The target is a bacterial ABM domain-containing protein: MILVTTRMKVLSEKRLELSQTLTSLSDSTRMEKGCQSCDFCQSIEDENQLFLLEEWDTRENLMTHLKSEHFKVLLGAMNFLQEPYKRMFHTVFYPKGMGKISAGNKRQNLIRLSSNL

The starting binder is a nanobody, numbered sequentially along its chain: QVQLQESGGGLVQAGGSLRLSCAASGHTSSIFGVGWFRQAPGKEREFVGAIDLILDTTSYADSVKDRFTISRDNAKNTVYLEMNNLKPEDTAVYYCAASLYETSSYASESEYDYWGQGTQVTVSS

Modelled complex:
């Protein structure tokens, strides 16, 4: 499983517009093949600190998502940020003999992804 | 840990071409962006160009746009800087740098976690 975390610091005046966009993107992303979960989050401590948390079953399905039209919408919204976004990719392993992890379950040990997913 | 090693620097005549290599070793699976920077004597280090290793997109400083091209060879864990139509003002020590994050802008040194030792490029008139 691949955990994708995107950290975004939004301009205060663009927060509502970006939040509406991220909500719509999350809904669309959940319907894609291989998406195990997709959650849009806002920090309680900083209302302008936004996160997109995604879980993907395979590298192939994740790469198909990264070429999708609604991912291009996300890239186009980057003008709403105070600073460049930061995205990380983590390989998450199940313990031996376990099935895949469903969304909202416990975290496994994280391993940073290859730059060539 | 990641180690970066630049190579391919040297002396070249104005109007010539040179290809630099940035070979990555160690835990290379954690790298999502590679940037090229340069520093001429007595000047601040400046951005040259970068590649996003996830989206396979490139960006360049205006001063080198249309003359420099960044490419990669995933099998060799190597990123290249192809420099064409070189000018004396391109003379500098060239550094590659690696980022642990995929991001929309690689132009700032603060986006990079690992740095190579640098390779000298000298462009003579």
């Amino acid at each position: 499983m691949i955990l994708v975390t995107t950290r975004m610091k939004v301009l205060s005046e663009k927060r509502l517009e970006l939040s509406q966009t991220l909500t719509s993107l999350s809904d669309s992303t959940r319907m894609e093949k291989g998406c195990q979960s997709c959650d849009f989050c806002q920090s309680i401590e900083d209302e302008n600190q936004l996160f997109l948390l995604e879980e993907w079953d395979t590298r192939e399905n994740l790469m198909t998502h990264l070429k999708s039209e609604h991912f291009k919408v996300l890239l186009g919204a980057m003008n709403f940020l105070q600073e460049p976004y930061k995205r990380m990719f983590h390989t998450v392993f199940y313990p031996k003999g376990m099935g895949k992890i469903s969304a909202g379950n416990k975290r496994q040990n994280l391993i940073r992804l290859s730059s060539n997913l | 840990q990641v180690q970066l090693q630049e190579s391919g620097g040297g002396l070249v005549q104005a109007g010539g071409s040179l290809r630099l290599s940035c070979a990555a070793s160690g835990h290379t699976s954690s790298i999502f962006g590679v940037g090229w920077f340069r520093q001429a004597p007595g000047k601040e280090r400046e951005f040259v160009g970068a590649i996003d290793l996830i989206l396979d997109t490139t960006s360049y400083a205006d001063s080198v746009k249309d003359r420099f091209t960044i490419s990669r060879d995933n099998a060799k864990n190597t990123v290249y800087l192809e420099m064409n139509n070189l000018k004396p003002e391109d003379t500098a020590v060239y550094y590659c740098a690696a980022s642990l994050y995929e991001t929309s802008s690689y132009a700032s040194e603060s986006e990079y976690d690992y740095w190579g030792q640098g390779t000298q490029v000298t462009v003579s008139s």

All structures and binding effects here come from prediction, so they are presumably sensible estimates, but none has been measured.

What does I31T do, at a binder CDR1 position with no lasting target contact? It is predicted to be harmless. The binder shifts, but T31 makes no steady contact either, so there was probably little to lose. The starting design remains the template, the best design so far, on which each candidate is built.

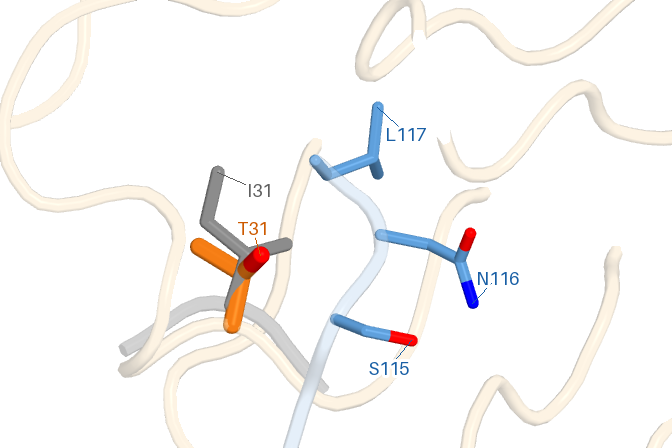
I31T near target S115, N116 and L117, with the old side chain gray, the new one orange and target residues blue. The close-ups each come from a single predicted structure, whose polar contacts are dashed; the text follows the consensus of the predictions, so the two can differ.

How does S29K+I54T fare, given that binder S29 in CDR1 grazes the target's C-terminal tail and I54 in CDR2 rests against target F89? This candidate underperforms in silico. K29 finds no stable partner, and T54 only brushes target M63, L66 and K67. Binder S104 gains a hydrogen bond to the target's Y85 backbone, but the lost hydrophobic contact with F89 may matter more. Either mutation could be responsible.

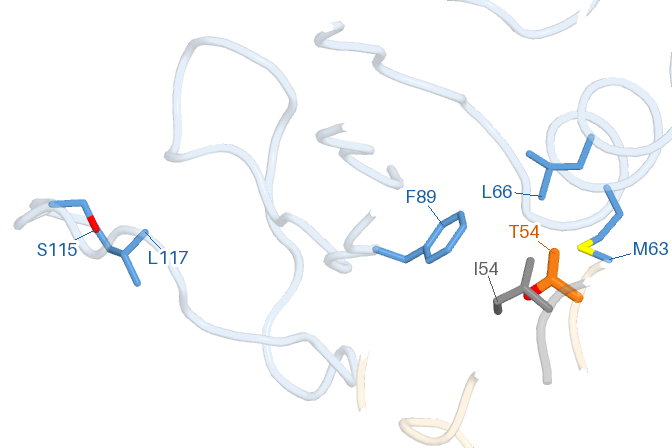
I54T with target M63, L66, F89, S115 and L117.

Binder G33 in CDR1 has no steady contact with the target, so what follows from G33A? The mutation is predicted to be very harmful, and the complex can no longer be modelled with confidence. Contacts do not explain this. Glycine may allow a backbone shape or tight internal fit that the binder needs.

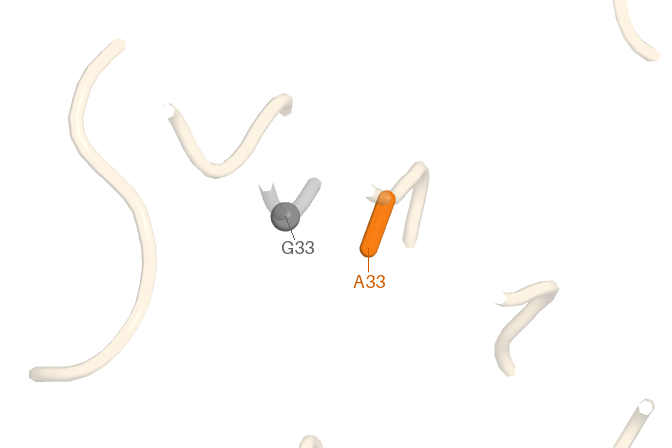
G33A, with no target residue close enough to be drawn.

What about T103M, where the binder's CDR3 threonine hydrogen-bonds to the backbone of target Y85? Predicted binding is severely impaired, with no reliable placement of the binder. Methionine is longer and has no hydroxyl, so it presumably cannot supply that bond.

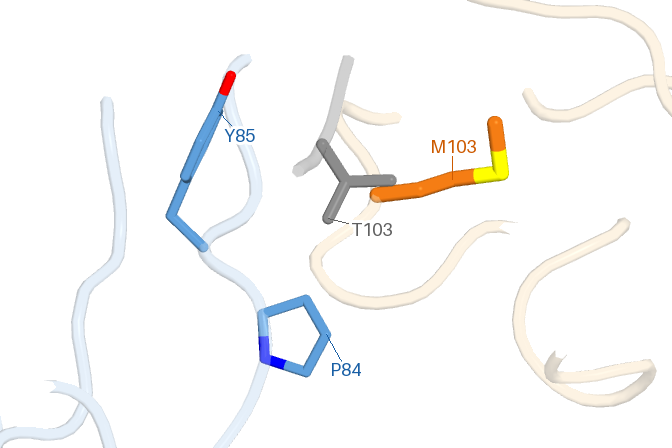
T103M beside target P84 and Y85.

Next door, binder S104 lies against target Y85. How does S104G compare? It comes out about even in silico, and the template stays. G104 hydrogen-bonds to Y85 through its backbone. The binder repositions, bringing its F32 against target M88 and its I31 and L53 against target L117. The serine side chain seems dispensable.

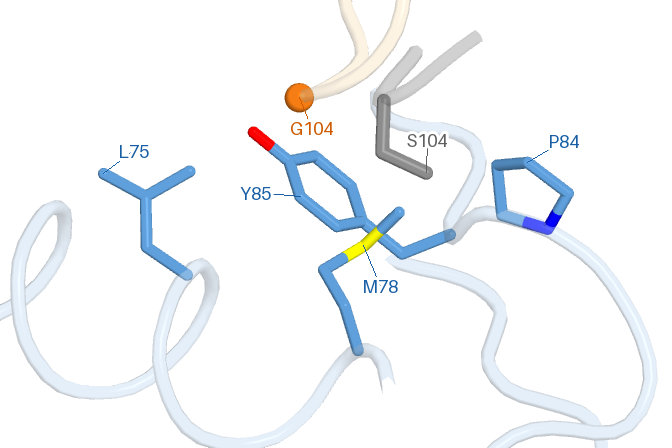
S104G with target L75, M78, P84 and Y85.

What happens with L53W+S105R, when binder L53 in CDR2 has no regular partner and S105 in CDR3 sits against target P84? The pair underperforms badly in silico and yields no trustworthy complex. Both new side chains are much larger, so crowding is plausible, though the blame cannot be divided.

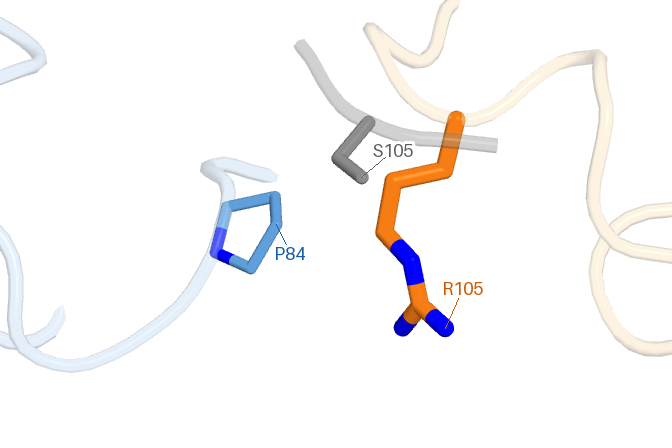
S105R beside target P84.

Isoleucine is branched like threonine. How does T103I fare at the binder residue that bonds to the target's Y85 backbone? It too is predicted to be very harmful, leaving the binding mode uncertain. Similar shape is evidently insufficient, which points to the missing hydroxyl.

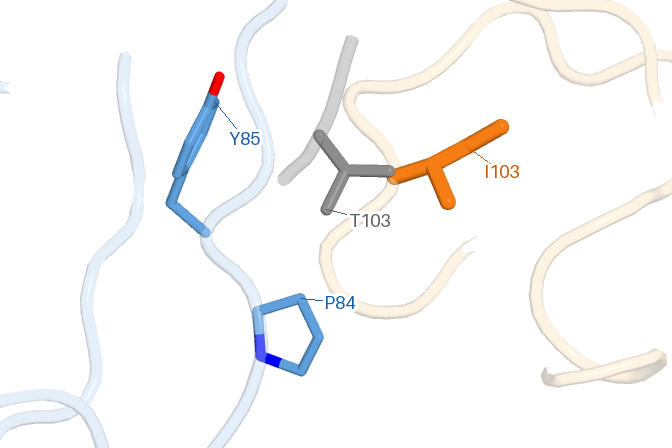
T103I beside target P84 and Y85.

What comes of S29D+E111R, with binder S29 skimming target R112, S114 and S115, and binder E111 in CDR3 just reaching target K86? Predicted binding is essentially unchanged, so neither is kept. D29 settles against target R112 and S114, with a backbone hydrogen bond to the latter, while R111 meets target P84. These added contacts may be too peripheral to count.

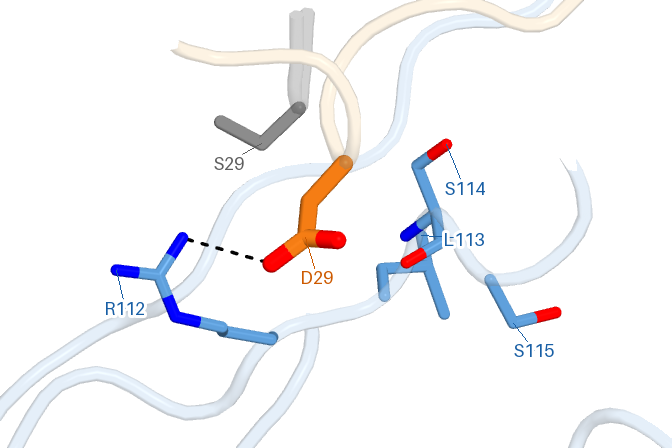
S29D with target R112, L113, S114 and S115.

How does S29Y+Y101K compare, given binder S29's faint contact with the tail and the way Y101 in CDR3 lies across target K86 and M88? It is predicted to impair binding. In a shifted arrangement, Y29 touches target L117 and makes a backbone hydrogen bond with target R59, while K101 retains only M88. New contacts elsewhere, including a salt bridge from binder E111 to target K86, do not make up the difference. Replacing an aromatic ring with a positive charge near K86 may be the cost, though the mutations are not separated.

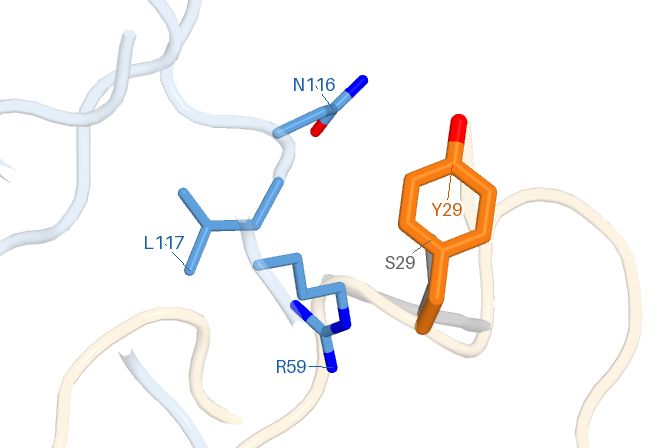
S29Y with target R59, N116 and L117.

And S29F+L100G, which changes the same CDR1 serine and a binder CDR3 leucine that only grazes target M88? This candidate outperforms the template in silico and takes its place, with both mutations carried forward. F29 just brushes target R112 and S114, and G100 hardly reaches M88, so contacts offer no explanation. Glycine might let CDR3 settle more comfortably, but neither mutation can be credited alone.

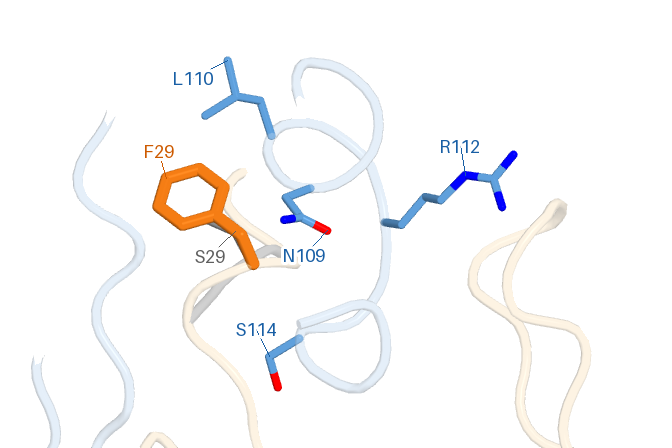
S29F with target N109, L110, R112 and S114.

In this template, binder I54 touches target F89 and L117. What is the effect of I54Y? It is predicted to be harmful. Y54 contacts target L62, M63, L66 and F89 and forms a backbone hydrogen bond with R59. However, the binder moves, its E102 and S105 lose their packing against target Y85 and P84, and its N74 leaves target N116. The rigid ring may fit locally at the expense of CDR3.

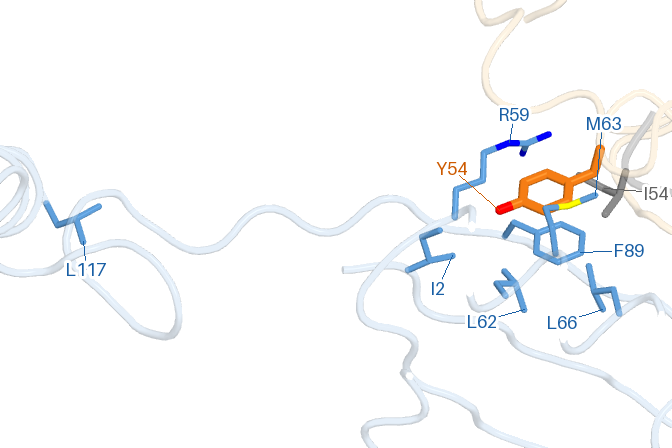
I54Y with target residues including R59, L62, M63, L66 and F89.

What does S104L do at the binder serine adjoining target Y85? The candidate underperforms in silico. L104 reaches target L75 and M78 as well as Y85, and binder Y101 picks up target M88. Yet binder L55, E102 and S105 no longer nestle against target F71, Y85 and P84, respectively. Since glycine was tolerated, leucine's bulk probably displaces its neighbours.

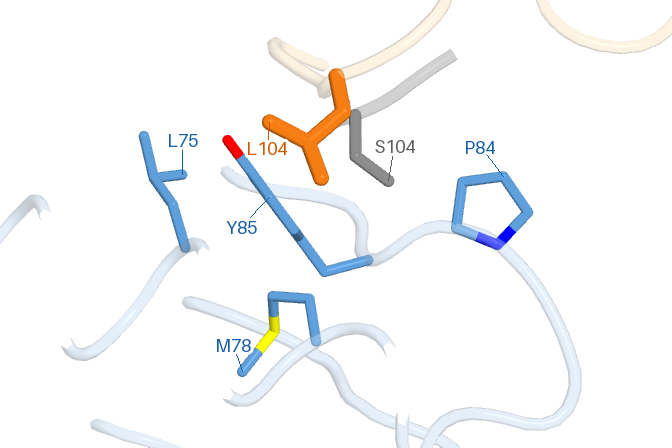
S104L with target L75, M78, P84 and Y85.

Binder L53 now makes glancing contact with target S115. How does L53Y fare? Binding is predicted to suffer. Y53 finds no lasting partner, the binder shifts, and its N74 parts from target N116. Together with the earlier tryptophan candidate, this suggests that a large aromatic fits poorly here.

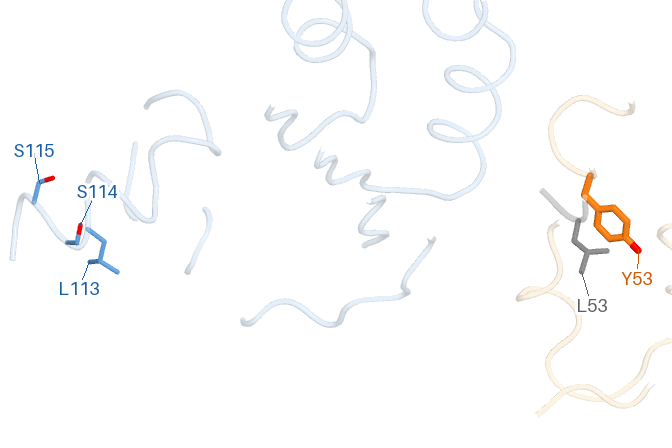
L53Y with target L113, S114 and S115.

What does E111R do alone, at a binder residue on the fringe of target P84 and K86? It is predicted to be harmless, with no real gain, and is not adopted. R111 leans on P84 and binder F29 on target S114, while binder N74 loses target N116. Charge at this edge appears to matter little.

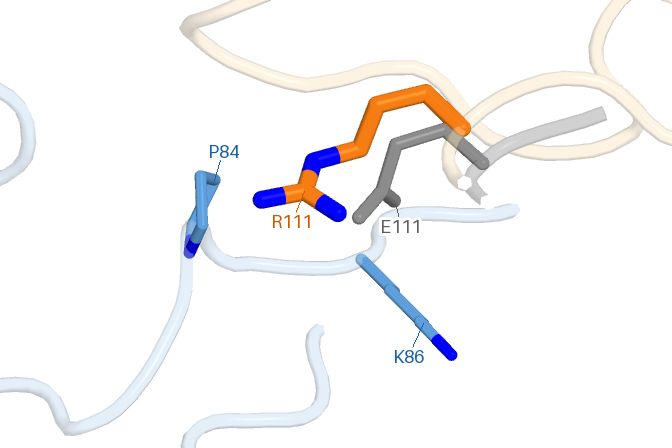
E111R with target P84 and K86.

How does F29P+T103S compare, where binder F29 skims target R112 and S114 and T103 bonds to the target's Y85 backbone? The template outperforms it in silico. P29 only grazes R112. S103 keeps the backbone bond, but binder E102 loses both its hydrogen bond and its packing with Y85. A hydroxyl may preserve the binding mode while threonine's methyl helps position the loop, although proline could also account for the decline.

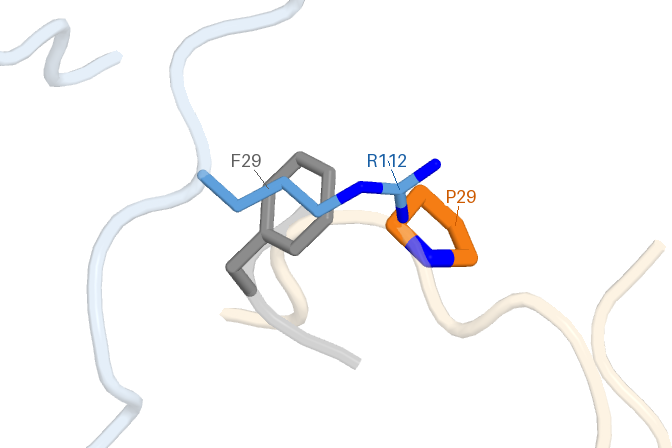
F29P beside target R112.

Binder F32 in CDR1 contacts target F89 and S114. Binder E102 in CDR3 lies against and hydrogen-bonds to target Y85, and holds target R87 by both backbone pairing and a salt bridge. What does F32L+E102L do? It is predicted to impair binding drastically, and no dependable complex emerges. Leucine can replace neither glutamate's polar side-chain bonds nor phenylalanine's flat ring, so either loss could contribute.

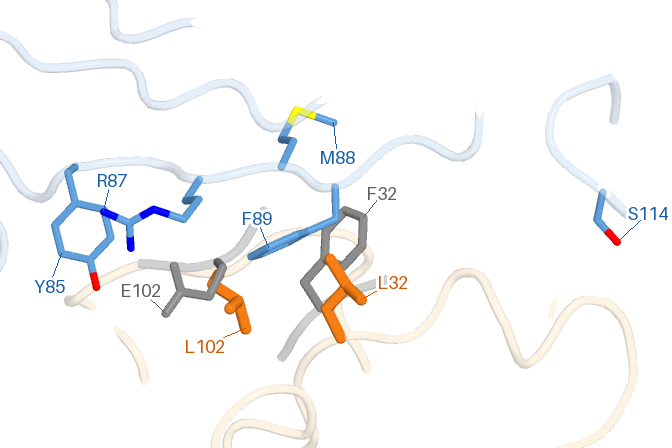
F32L+E102L with target Y85, R87, M88, F89 and S114.

What follows from Y101F, which removes the hydroxyl from the binder ring lying against target K86? The mutation is predicted to be harmful. F101 still touches K86, but the binder shifts and its N74 loses target N116. The hydroxyl had no evident hydrogen bond to the target, so the cause is unclear; it may help orient the loop.

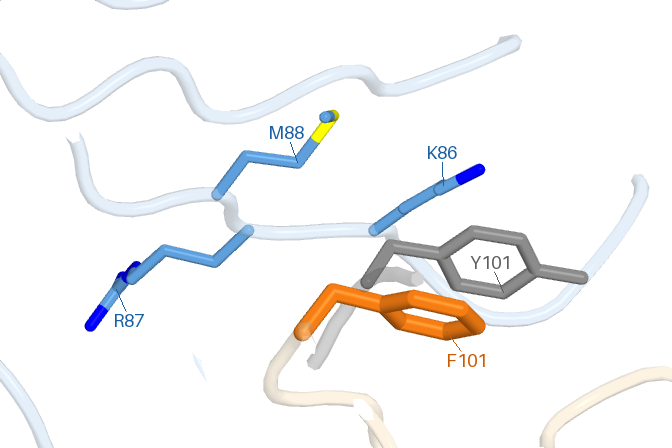
Y101F with target K86, R87 and M88.

How does I54M fare, at the binder isoleucine that touches target F89 and L117? It is predicted to be helpful and becomes the template. The binder adjusts, and M54 spans target F89 and helical L66, giving up L117. Flexible methionine probably reaches both hydrophobic partners without the disturbance to CDR3 seen with tyrosine. Binder N74 again leaves target N116, suggesting that this contact is expendable.

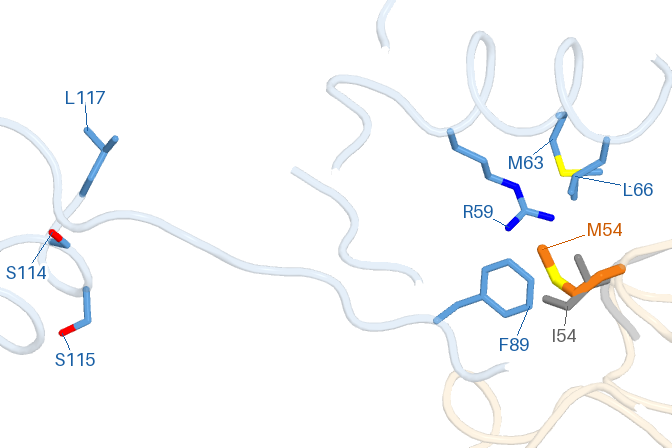
I54M with target residues including M63, L66, F89 and L117.

The best design overall carries S29F+I54M+L100G, has a confidently modelled interface, and far outperforms the starting binder in silico: QVQLQESGGGLVQAGGSLRLSCAASGHTFSIFGVGWFRQAPGKEREFVGAIDLMLDTTSYADSVKDRFTISRDNAKNTVYLEMNNLKPEDTAVYYCAASGYETSSYASESEYDYWGQGTQVTVSS

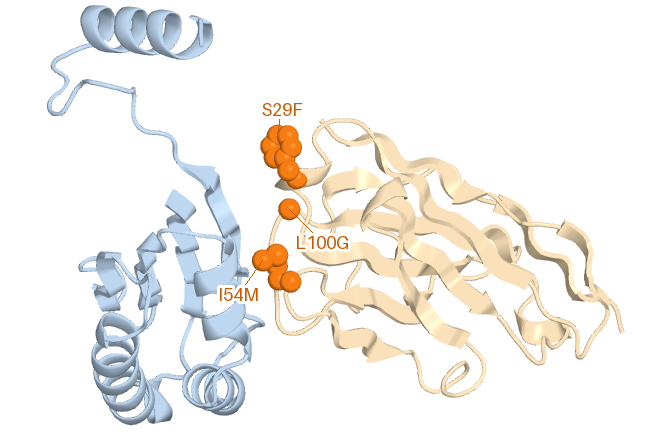
The final complex, with the target pale blue, the binder pale orange and the side chains that differ from the start as orange spheres.

For this target, the predictions favor a CDR3 fitted closely along the loop and strand from P84 to F89. Binder position 102 appears to want glutamate, which engages target Y85 and R87. Position 103 needs a hydroxyl for the Y85 backbone, with threonine the safest choice. Tyrosine is preferred at binder 101 against target K86, and small residues suit binder 104 and probably 105, beside target Y85 and P84.

The predictions also favor hydrophobic cover for target F89 and the nearby helical surface: binder F32 against F89, a flexible methionine at 54 bridging F89 and L66, and L55 against target F71 and L75. Binder G33 is best retained, as is the F29 and G100 pair, although contacts explain neither preference. Avoid aromatics at binder 53, tyrosine at 54, nonpolar replacements at 103 and bulk at 104. Extra contacts at the rim or with the target's tail bring no dependable predicted gain, and new packing seems a poor trade when it loosens the hold on P84 and Y85.